# Nanobody edits against a helical site on bacterial S23 ribosomal protein

The site on bacterial S23 ribosomal protein poses a problem of mixed chemistry. Its helices display nonpolar side chains among amides and charges of both signs, so a binder has to cover a greasy surface while accommodating the polar groups around it. The binder here is a 112-residue nanobody (VHH).

Target sequence: MAQDLDIWKDARSLCRVVFAVTSKGLFCRDYRFKDQIRASSGSIMDNIAEGFERGGNKEFIQFLAIAEGPCGETRSQAYRAFDFKYIKQEDLREILDRTMSLSKRISGFISYLKKSTYKGSKYANPKP

Starting nanobody: EVQLVESGGGLVQAGGSLRLSCVASGIIVSLHSMAWYRQPPGNERDWVATIEGRHTAYADSVKGRFTVSRDNAKNTLYLQMNSLEPEDTATYYCWDRKTNIWGQGTLVTVSS

Computed backbone of the complex, before any changes:
């Protein structure tokens, strides 16, 4: 519960930062790019939420695994936004820090769930 | 209505390759998160691979051997399976996340 709240809360905070930077300046007028980065960051949040709602460690691992891709995508898009002069270096640094932290926390949580699953939870049955 | 139809299963020797297809109707494959699952005989259905946008993810047991992809013109999801092992013997299903629709499955048997 608390762990799910933490990684979900981190993803939510990233989405708020992305919304703020995409809502001002020249970035808000680049409709296709702002939609892309908003979708990428939102996908992290949505996959964490759906993985939790399915109620099993195996399913949670599945959705967390697919959420790692959008973390990297959002990070790459932040560099492009900086290169296009859409965001300042401090915004870039914030998004980089948040996506790197989130990637590490998701990966660590996957590892934790695999150990719990492997060690004999009834949802941890190795594929017989 | 939404339908997913798998094909391409069969009997193959260990070390061999197969390509599974999942033809979709009622959805646009490129706009959906879709996955392959497999059910070994007498066992639970297990996740194999997911494709969502340009991102893919794989179960540890298949990483490096299996590749999920799609052909948007044919509205078809693929699973390329290389270096097959007897442990890969299962009925393979495609699944659409948004509609929660499953295909009928295609049987893959890997002999030693």
């Amino acid at each position: 519960m608390a762990q799910d709240l933490d990684i979900w809360k981190d993803a939510r905070s990233l989405c708020r930062v992305v919304f703020a930077v995409t809502s001002k300046g020249l970035f808000c007028r680049d409709y296709r790019f702002k939609d892309q980065i908003r979708a990428s960051s939102g996908s992290i949040m949505d996959n964490i939420a759906e993985g939790f709602e399915r109620g099993g460690n195996k399913e949670f691992i599945q959705f967390l695994a697919i959420a790692e891709g959008p973390c990297g995508e959002t990070r790459s898009q932040a560099y492009r936004a900086f290169d296009f002069k859409y965001i300042k270096q401090e915004d870039l640094r914030e998004i980089l820090d948040r996506t790197m932290s989130l990637s590490k926390r998701i990966s660590g949580f996957i590892s934790y769930l695999k150990k719990s699953t492997y060690k004999g939870s009834k949802y941890a049955n190795p594929k017989p | 209505e939404v339908q997913l139809v798998e094909s391409g299963g069969g009997l193959v020797q260990a070390g061999g390759s197969l390509r599974l297809s999942c033809v979709a109707s009622g959805i646009i494959v490129s706009l959906h998160s879709m996955a392959w699952y497999r059910q070994p005989p007498g066992n639970e259905r297990d996740w194999v691979a997911t494709i969502e946008g340009r991102h893919t993810a794989y179960a540890d047991s298949v990483k490096g051997r299996f590749t999920v992809s799609r052909d948007n013109a044919k509205n078809t999801l693929y699973l390329q399976m290389n270096s097959l092992e007897p442990e890969d013997t299962a009925t393979y299903y495609c699944w659409d996340r948004k509609t929660n629709i499953w295909g009928q499955g295609t049987l893959v048997t890997v002999s030693s």

All structures are modelled, so every effect on binding is a prediction rather than a measurement. Numbering runs sequentially along each chain and follows no antibody scheme. Edits are always to the binder, and each variant is compared with its parent, the best design up to that point.

## 1. R54S/H55S

Predicted affinity is much lower with R54S/H55S. In the parent's CDR2, R54 forms a salt bridge with target E73, while H55 hydrogen-bonds to that glutamate and lies over target G69 and P70. The variant has no reliable pose, but short, neutral serines probably replace neither the charge nor the packing.

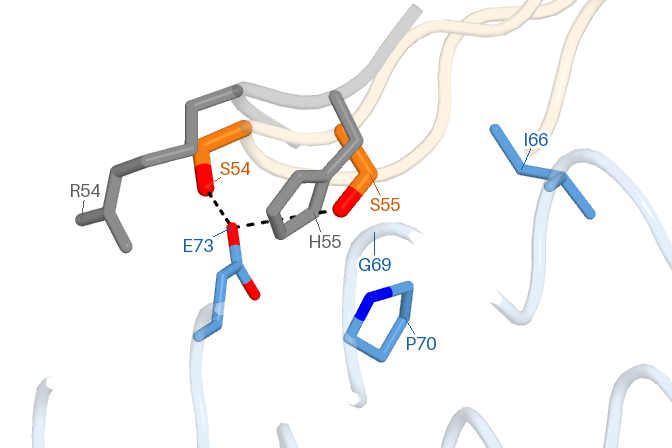
R54S/H55S near target I66, G69, P70 and E73, with old side chains gray, new ones orange and target residues blue. Throughout, dashed lines are the polar contacts of just the one model drawn; the text follows the consensus of the predictions, so the two can differ.

## 2. T50D/W95F

T50D/W95F also gives much lower predicted affinity. Binder T50 in CDR2 rests against target I66, and binder W95 in CDR3 against target R54. Aspartate may put a poorly solvated charge beside the isoleucine, and phenylalanine offers the arginine a smaller ring, though the new contacts are uncertain.

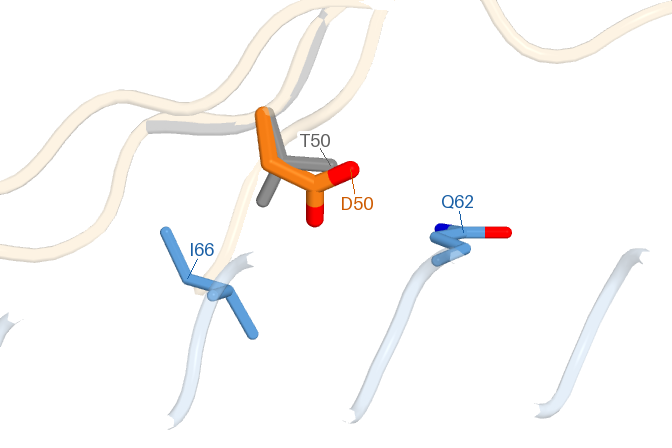
T50D laid onto the parent's pose, with target Q62 and I66.

## 3. H55K/A57E

With H55K/A57E, predicted affinity falls far below the parent's. Binder H55 covers target G69, P70 and E73, and its CDR2 neighbour A57 meets target A65 and I66. No dependable pose emerges. Lysine could in principle pair with target E73, but it lacks a flat ring, and glutamate seems ill suited to the alanine's nonpolar surroundings.

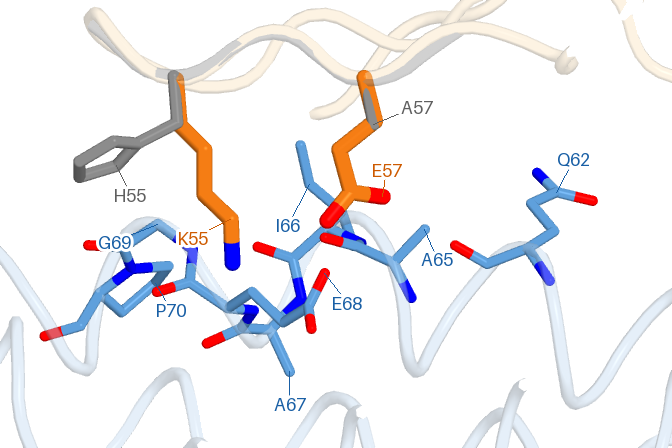
H55K/A57E overlaid on the parent's pose, near target A65, I66, G69 and P70.

## 4. R54W/W95L

R54W/W95L lowers predicted affinity. Tryptophan cannot reproduce the salt bridge from binder R54 to target E73, and leucine removes the aromatic face that binder W95 presents to target R54. Either loss could matter, and the variant cannot be placed well enough to tell.

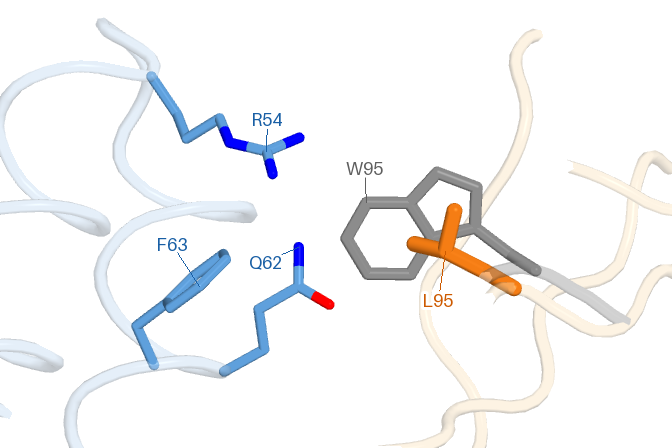
W95L with target R54, Q62 and F63.

## 5. T50I/W95L

Predicted affinity is lower for T50I/W95L. Isoleucine looks like a reasonable match for target I66, which binder T50 touches, but any benefit may be outweighed by losing the tryptophan against target R54. The pose is unresolved, and neither edit is tested alone.

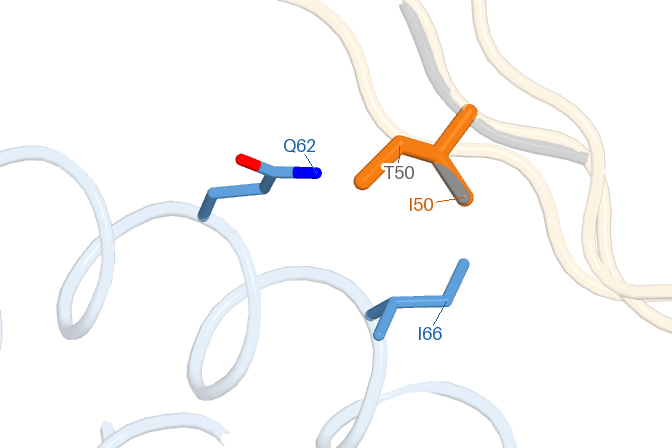
T50I superimposed on the parent's pose, beside target Q62 and I66.

## 6. H55I/R97S

H55I/R97S leaves predicted affinity much lower. In the parent, CDR3 residue R97 pairs with target E50, hydrogen-bonds to target N47 and leans on target F63. The new arrangement is uncertain, but serine is probably too short for these roles, and isoleucine cannot keep binder H55's hydrogen bond to target E73.

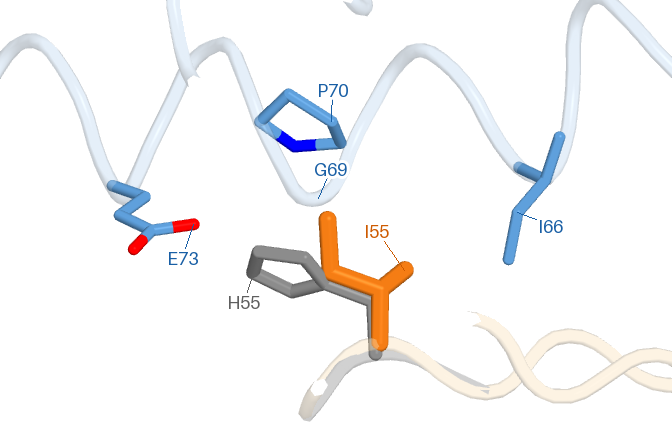
H55I laid onto the parent's pose, with target I66, G69, P70 and E73.

## 7. A35R/E52H

For A35R/E52H, predicted affinity is far lower. Binder A35 in CDR1 only grazes target Q62, while binder E52 in CDR2 hydrogen-bonds to target S43 and N47 and touches target I66. Arginine may crowd the interface and histidine may miss those polar partners, although no trustworthy pose confirms this.

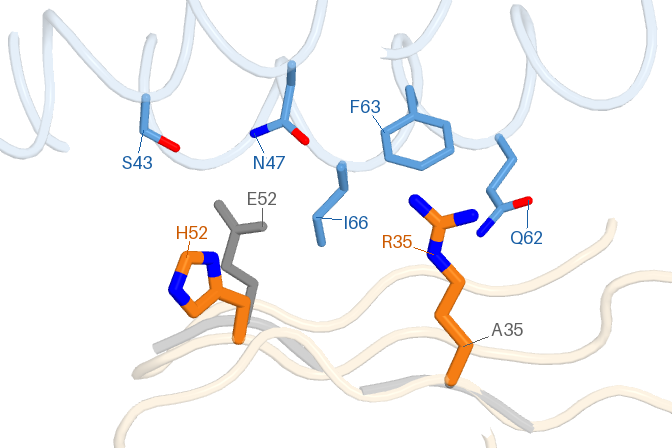
A35R/E52H overlaid on the parent's pose, near target S43, N47, Q62 and I66.

## 8. T50S/R97I

Much lower predicted affinity follows from T50S/R97I. Serine trims a methyl group from the residue that meets target I66. Isoleucine might still reach target F63, but it cannot supply binder R97's polar bonds to target N47 and E50. How this variant sits remains unclear.

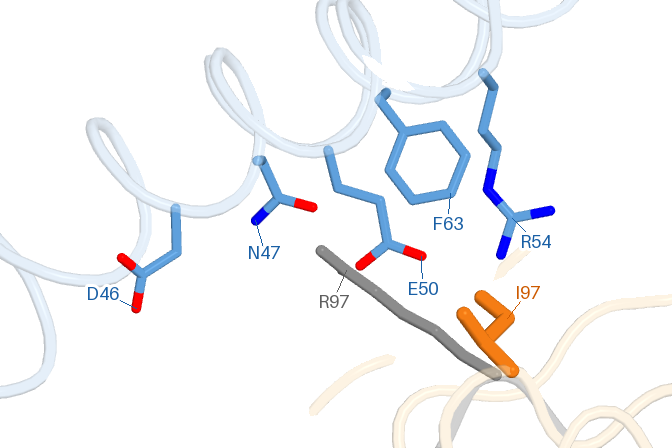
R97I superimposed on the parent's pose, with target N47, E50, R54 and F63.

## 9. E52I/R97K

E52I/R97K has much lower predicted affinity. Isoleucine gives up binder E52's hydrogen bonds to target S43 and N47. Lysine keeps binder R97's charge but may not span target N47 and E50 as the broad guanidinium group does. With paired edits and no settled pose, lysine's own effect is unknown.

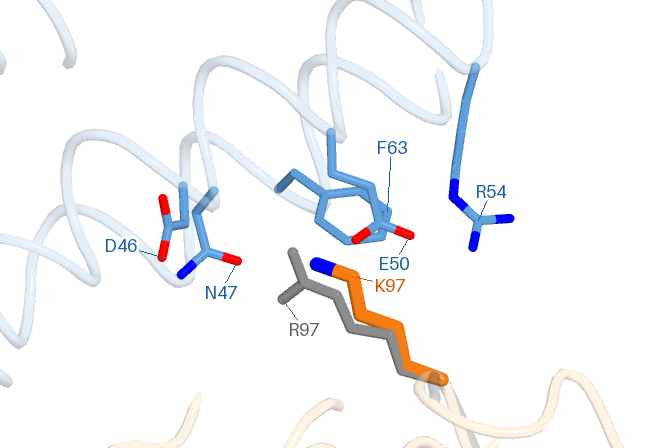
R97K laid onto the parent's pose, beside target N47, E50 and F63.

## 10. E52V/H55W

Predicted affinity drops steeply with E52V/H55W. Valine cannot hydrogen-bond to target S43 and N47 as the glutamate does, and tryptophan may be too bulky where histidine fits against target G69, P70 and E73. Modelling yields no clear placement, and the starting design remains the parent.

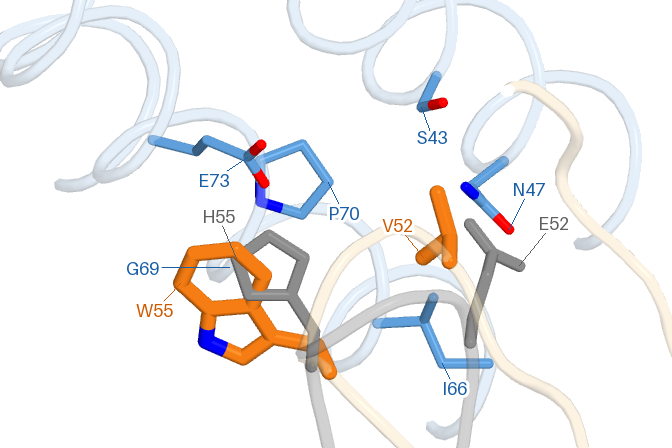
E52V/H55W with target S43, N47, G69, P70 and E73.

## 11. L31R/G53R

Predicted affinity is higher with L31R/G53R. Binder G53 in CDR2 has no lasting contact with the target, whereas R53 forms a salt bridge with target E73, joining binder R54 and H55 around that carboxylate. Position 31 in CDR1 makes no consistent contact before or after. The new bridge is the likelier explanation, though the edits are not separated. Both carry forward into the new parent.

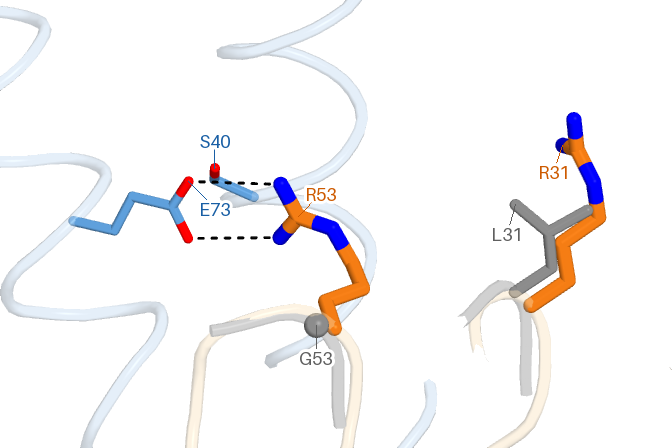
L31R/G53R with target S40 and E73.

## 12. R53Y/W95T

R53Y/W95T gives lower predicted affinity. Tyrosine merely brushes target E73 where arginine forms a salt bridge, and threonine loses the tryptophan's packing against target R54. The pose also shifts: binder R97 gains a backbone hydrogen bond to target R54 but loses its salt bridge to target E50. The cost may therefore extend beyond the edited positions.

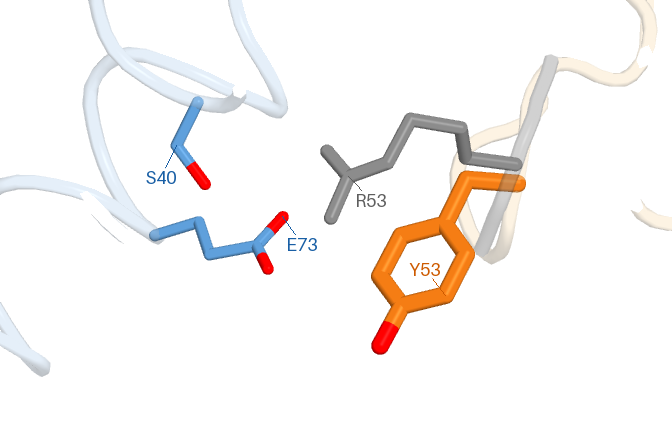
R53Y with target S40 and E73.

## 13. T50P/E52Q

With T50P/E52Q, predicted affinity is much higher. Binder P50 keeps the threonine's contact with target I66 and also lies against target Q62. Binder Q52 retains the hydrogen bond to target N47 and the packing against I66, but not the bond to target S43.

The framework engages further as well. Binder Y37 gains a hydrogen bond to target E59, binder E44 forms a salt bridge with target K58, and binder D46 now packs against that lysine. Proline may seat this face more snugly, and a neutral amide may be easier to bury beside an isoleucine than a carboxylate is. Their shares are unknown, and this variant becomes the parent.

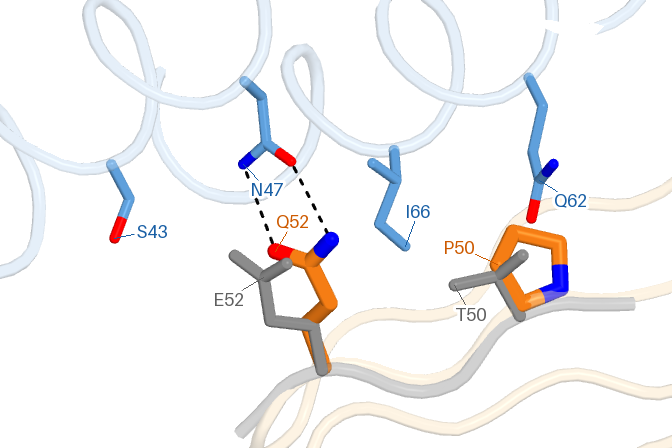
T50P/E52Q with target S43, N47, Q62 and I66.

## 14. P50V/Q52T

P50V/Q52T makes predicted affinity far lower. Valine lacks the ring that binder P50 sets against target Q62 and I66, and threonine may be too short to reach target N47 as binder Q52 does. The modelled complex is too uncertain to check either idea.

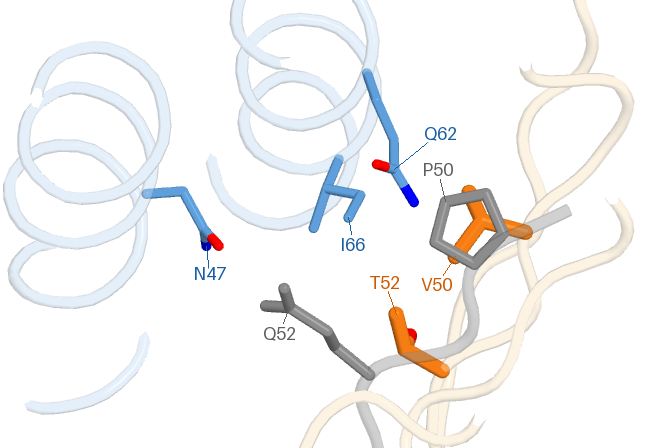
P50V/Q52T with target N47, Q62 and I66.

## 15. P50T/R54S

Predicted affinity is much lower for P50T/R54S. The restored threonine touches target I66 and hydrogen-bonds to target Q62, while binder S54 loses the salt bridge to target E73 and finds no stable partner. The framework contacts gained in variant 13 disappear even though binder Q52 remains. This suggests that they depend on the proline, but the missing arginine could also contribute.

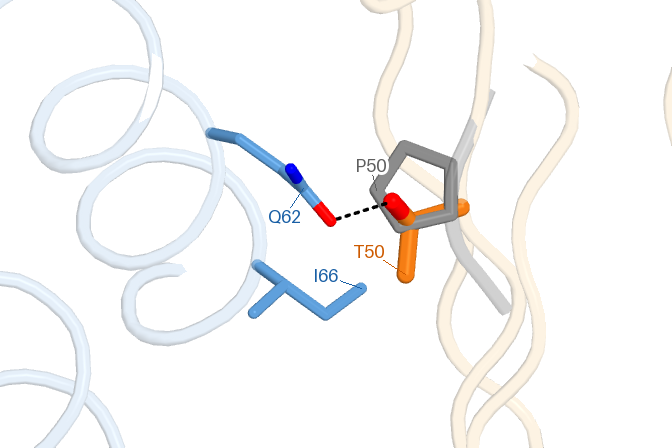
P50T with target Q62 and I66.

## 16. R53H/A57F

R53H/A57F sharply lowers predicted affinity. Histidine, shorter and mostly neutral, is unlikely to maintain binder R53's salt bridge to target E73. Phenylalanine probably overfills the space where binder A57 meets target A65 and I66, although the variant's contacts cannot be assigned.

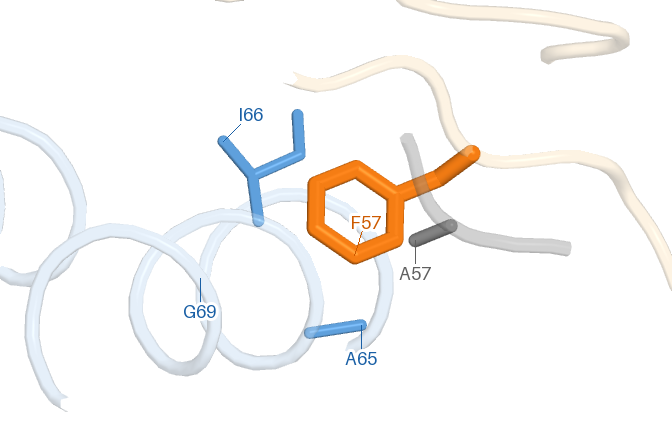
A57F with target A65, I66 and G69.

## 17. T56L/A57L

For T56L/A57L, predicted affinity is again much lower. In the parent's CDR2, T56 only skims target I66, while A57 fits against target A65 and I66. No convincing pose results. Leucine matches the nonpolar character of this patch, so its size is a plausible problem. Neither edit is kept.

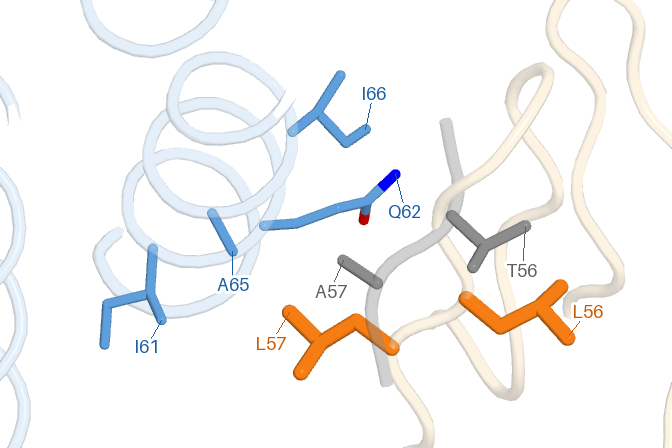
T56L/A57L with target I61, Q62, A65 and I66.

## The resulting design

Variant 13 is the best overall, carrying L31R/T50P/E52Q/G53R. Its predicted affinity is much higher than that of the starting nanobody, and its interface is modelled with moderate confidence.

Final sequence: EVQLVESGGGLVQAGGSLRLSCVASGIIVSRHSMAWYRQPPGNERDWVAPIQRRHTAYADSVKGRFTVSRDNAKNTLYLQMNSLEPEDTATYYCWDRKTNIWGQGTLVTVSS

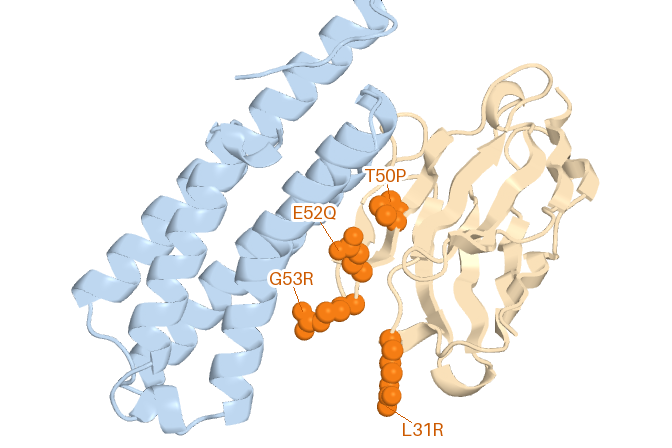
The whole final complex, with the target pale blue, the binder pale orange and side chains that differ from the start as orange spheres.

## What this target wants from a binder

The predictions favor positive charge and hydrogen bonding around target E73, supplied by binder R53, R54 and H55. Over target I66 they favor a close fit: compact P50, small A57, and a neutral Q52 long enough to reach target N47.

In CDR3, the preferred design keeps R97 against target N47, E50 and F63, and aromatic W95 against target R54. The framework contributes too. Aromatic binder Y37 and W47 meet target Q62 and its neighbours, acidic binder E44 and D46 pair with target K58, and binder D60 pairs with target K114. These framework positions are never edited, so their value is inferred from contacts alone.

The predictions disfavor variants that remove the arginines at binder positions 53, 54 or 97, replace H55, shrink W95, enlarge or charge A57, or make position 52 nonpolar. Every variant changes two residues, so these preferences describe combinations more securely than single side chains.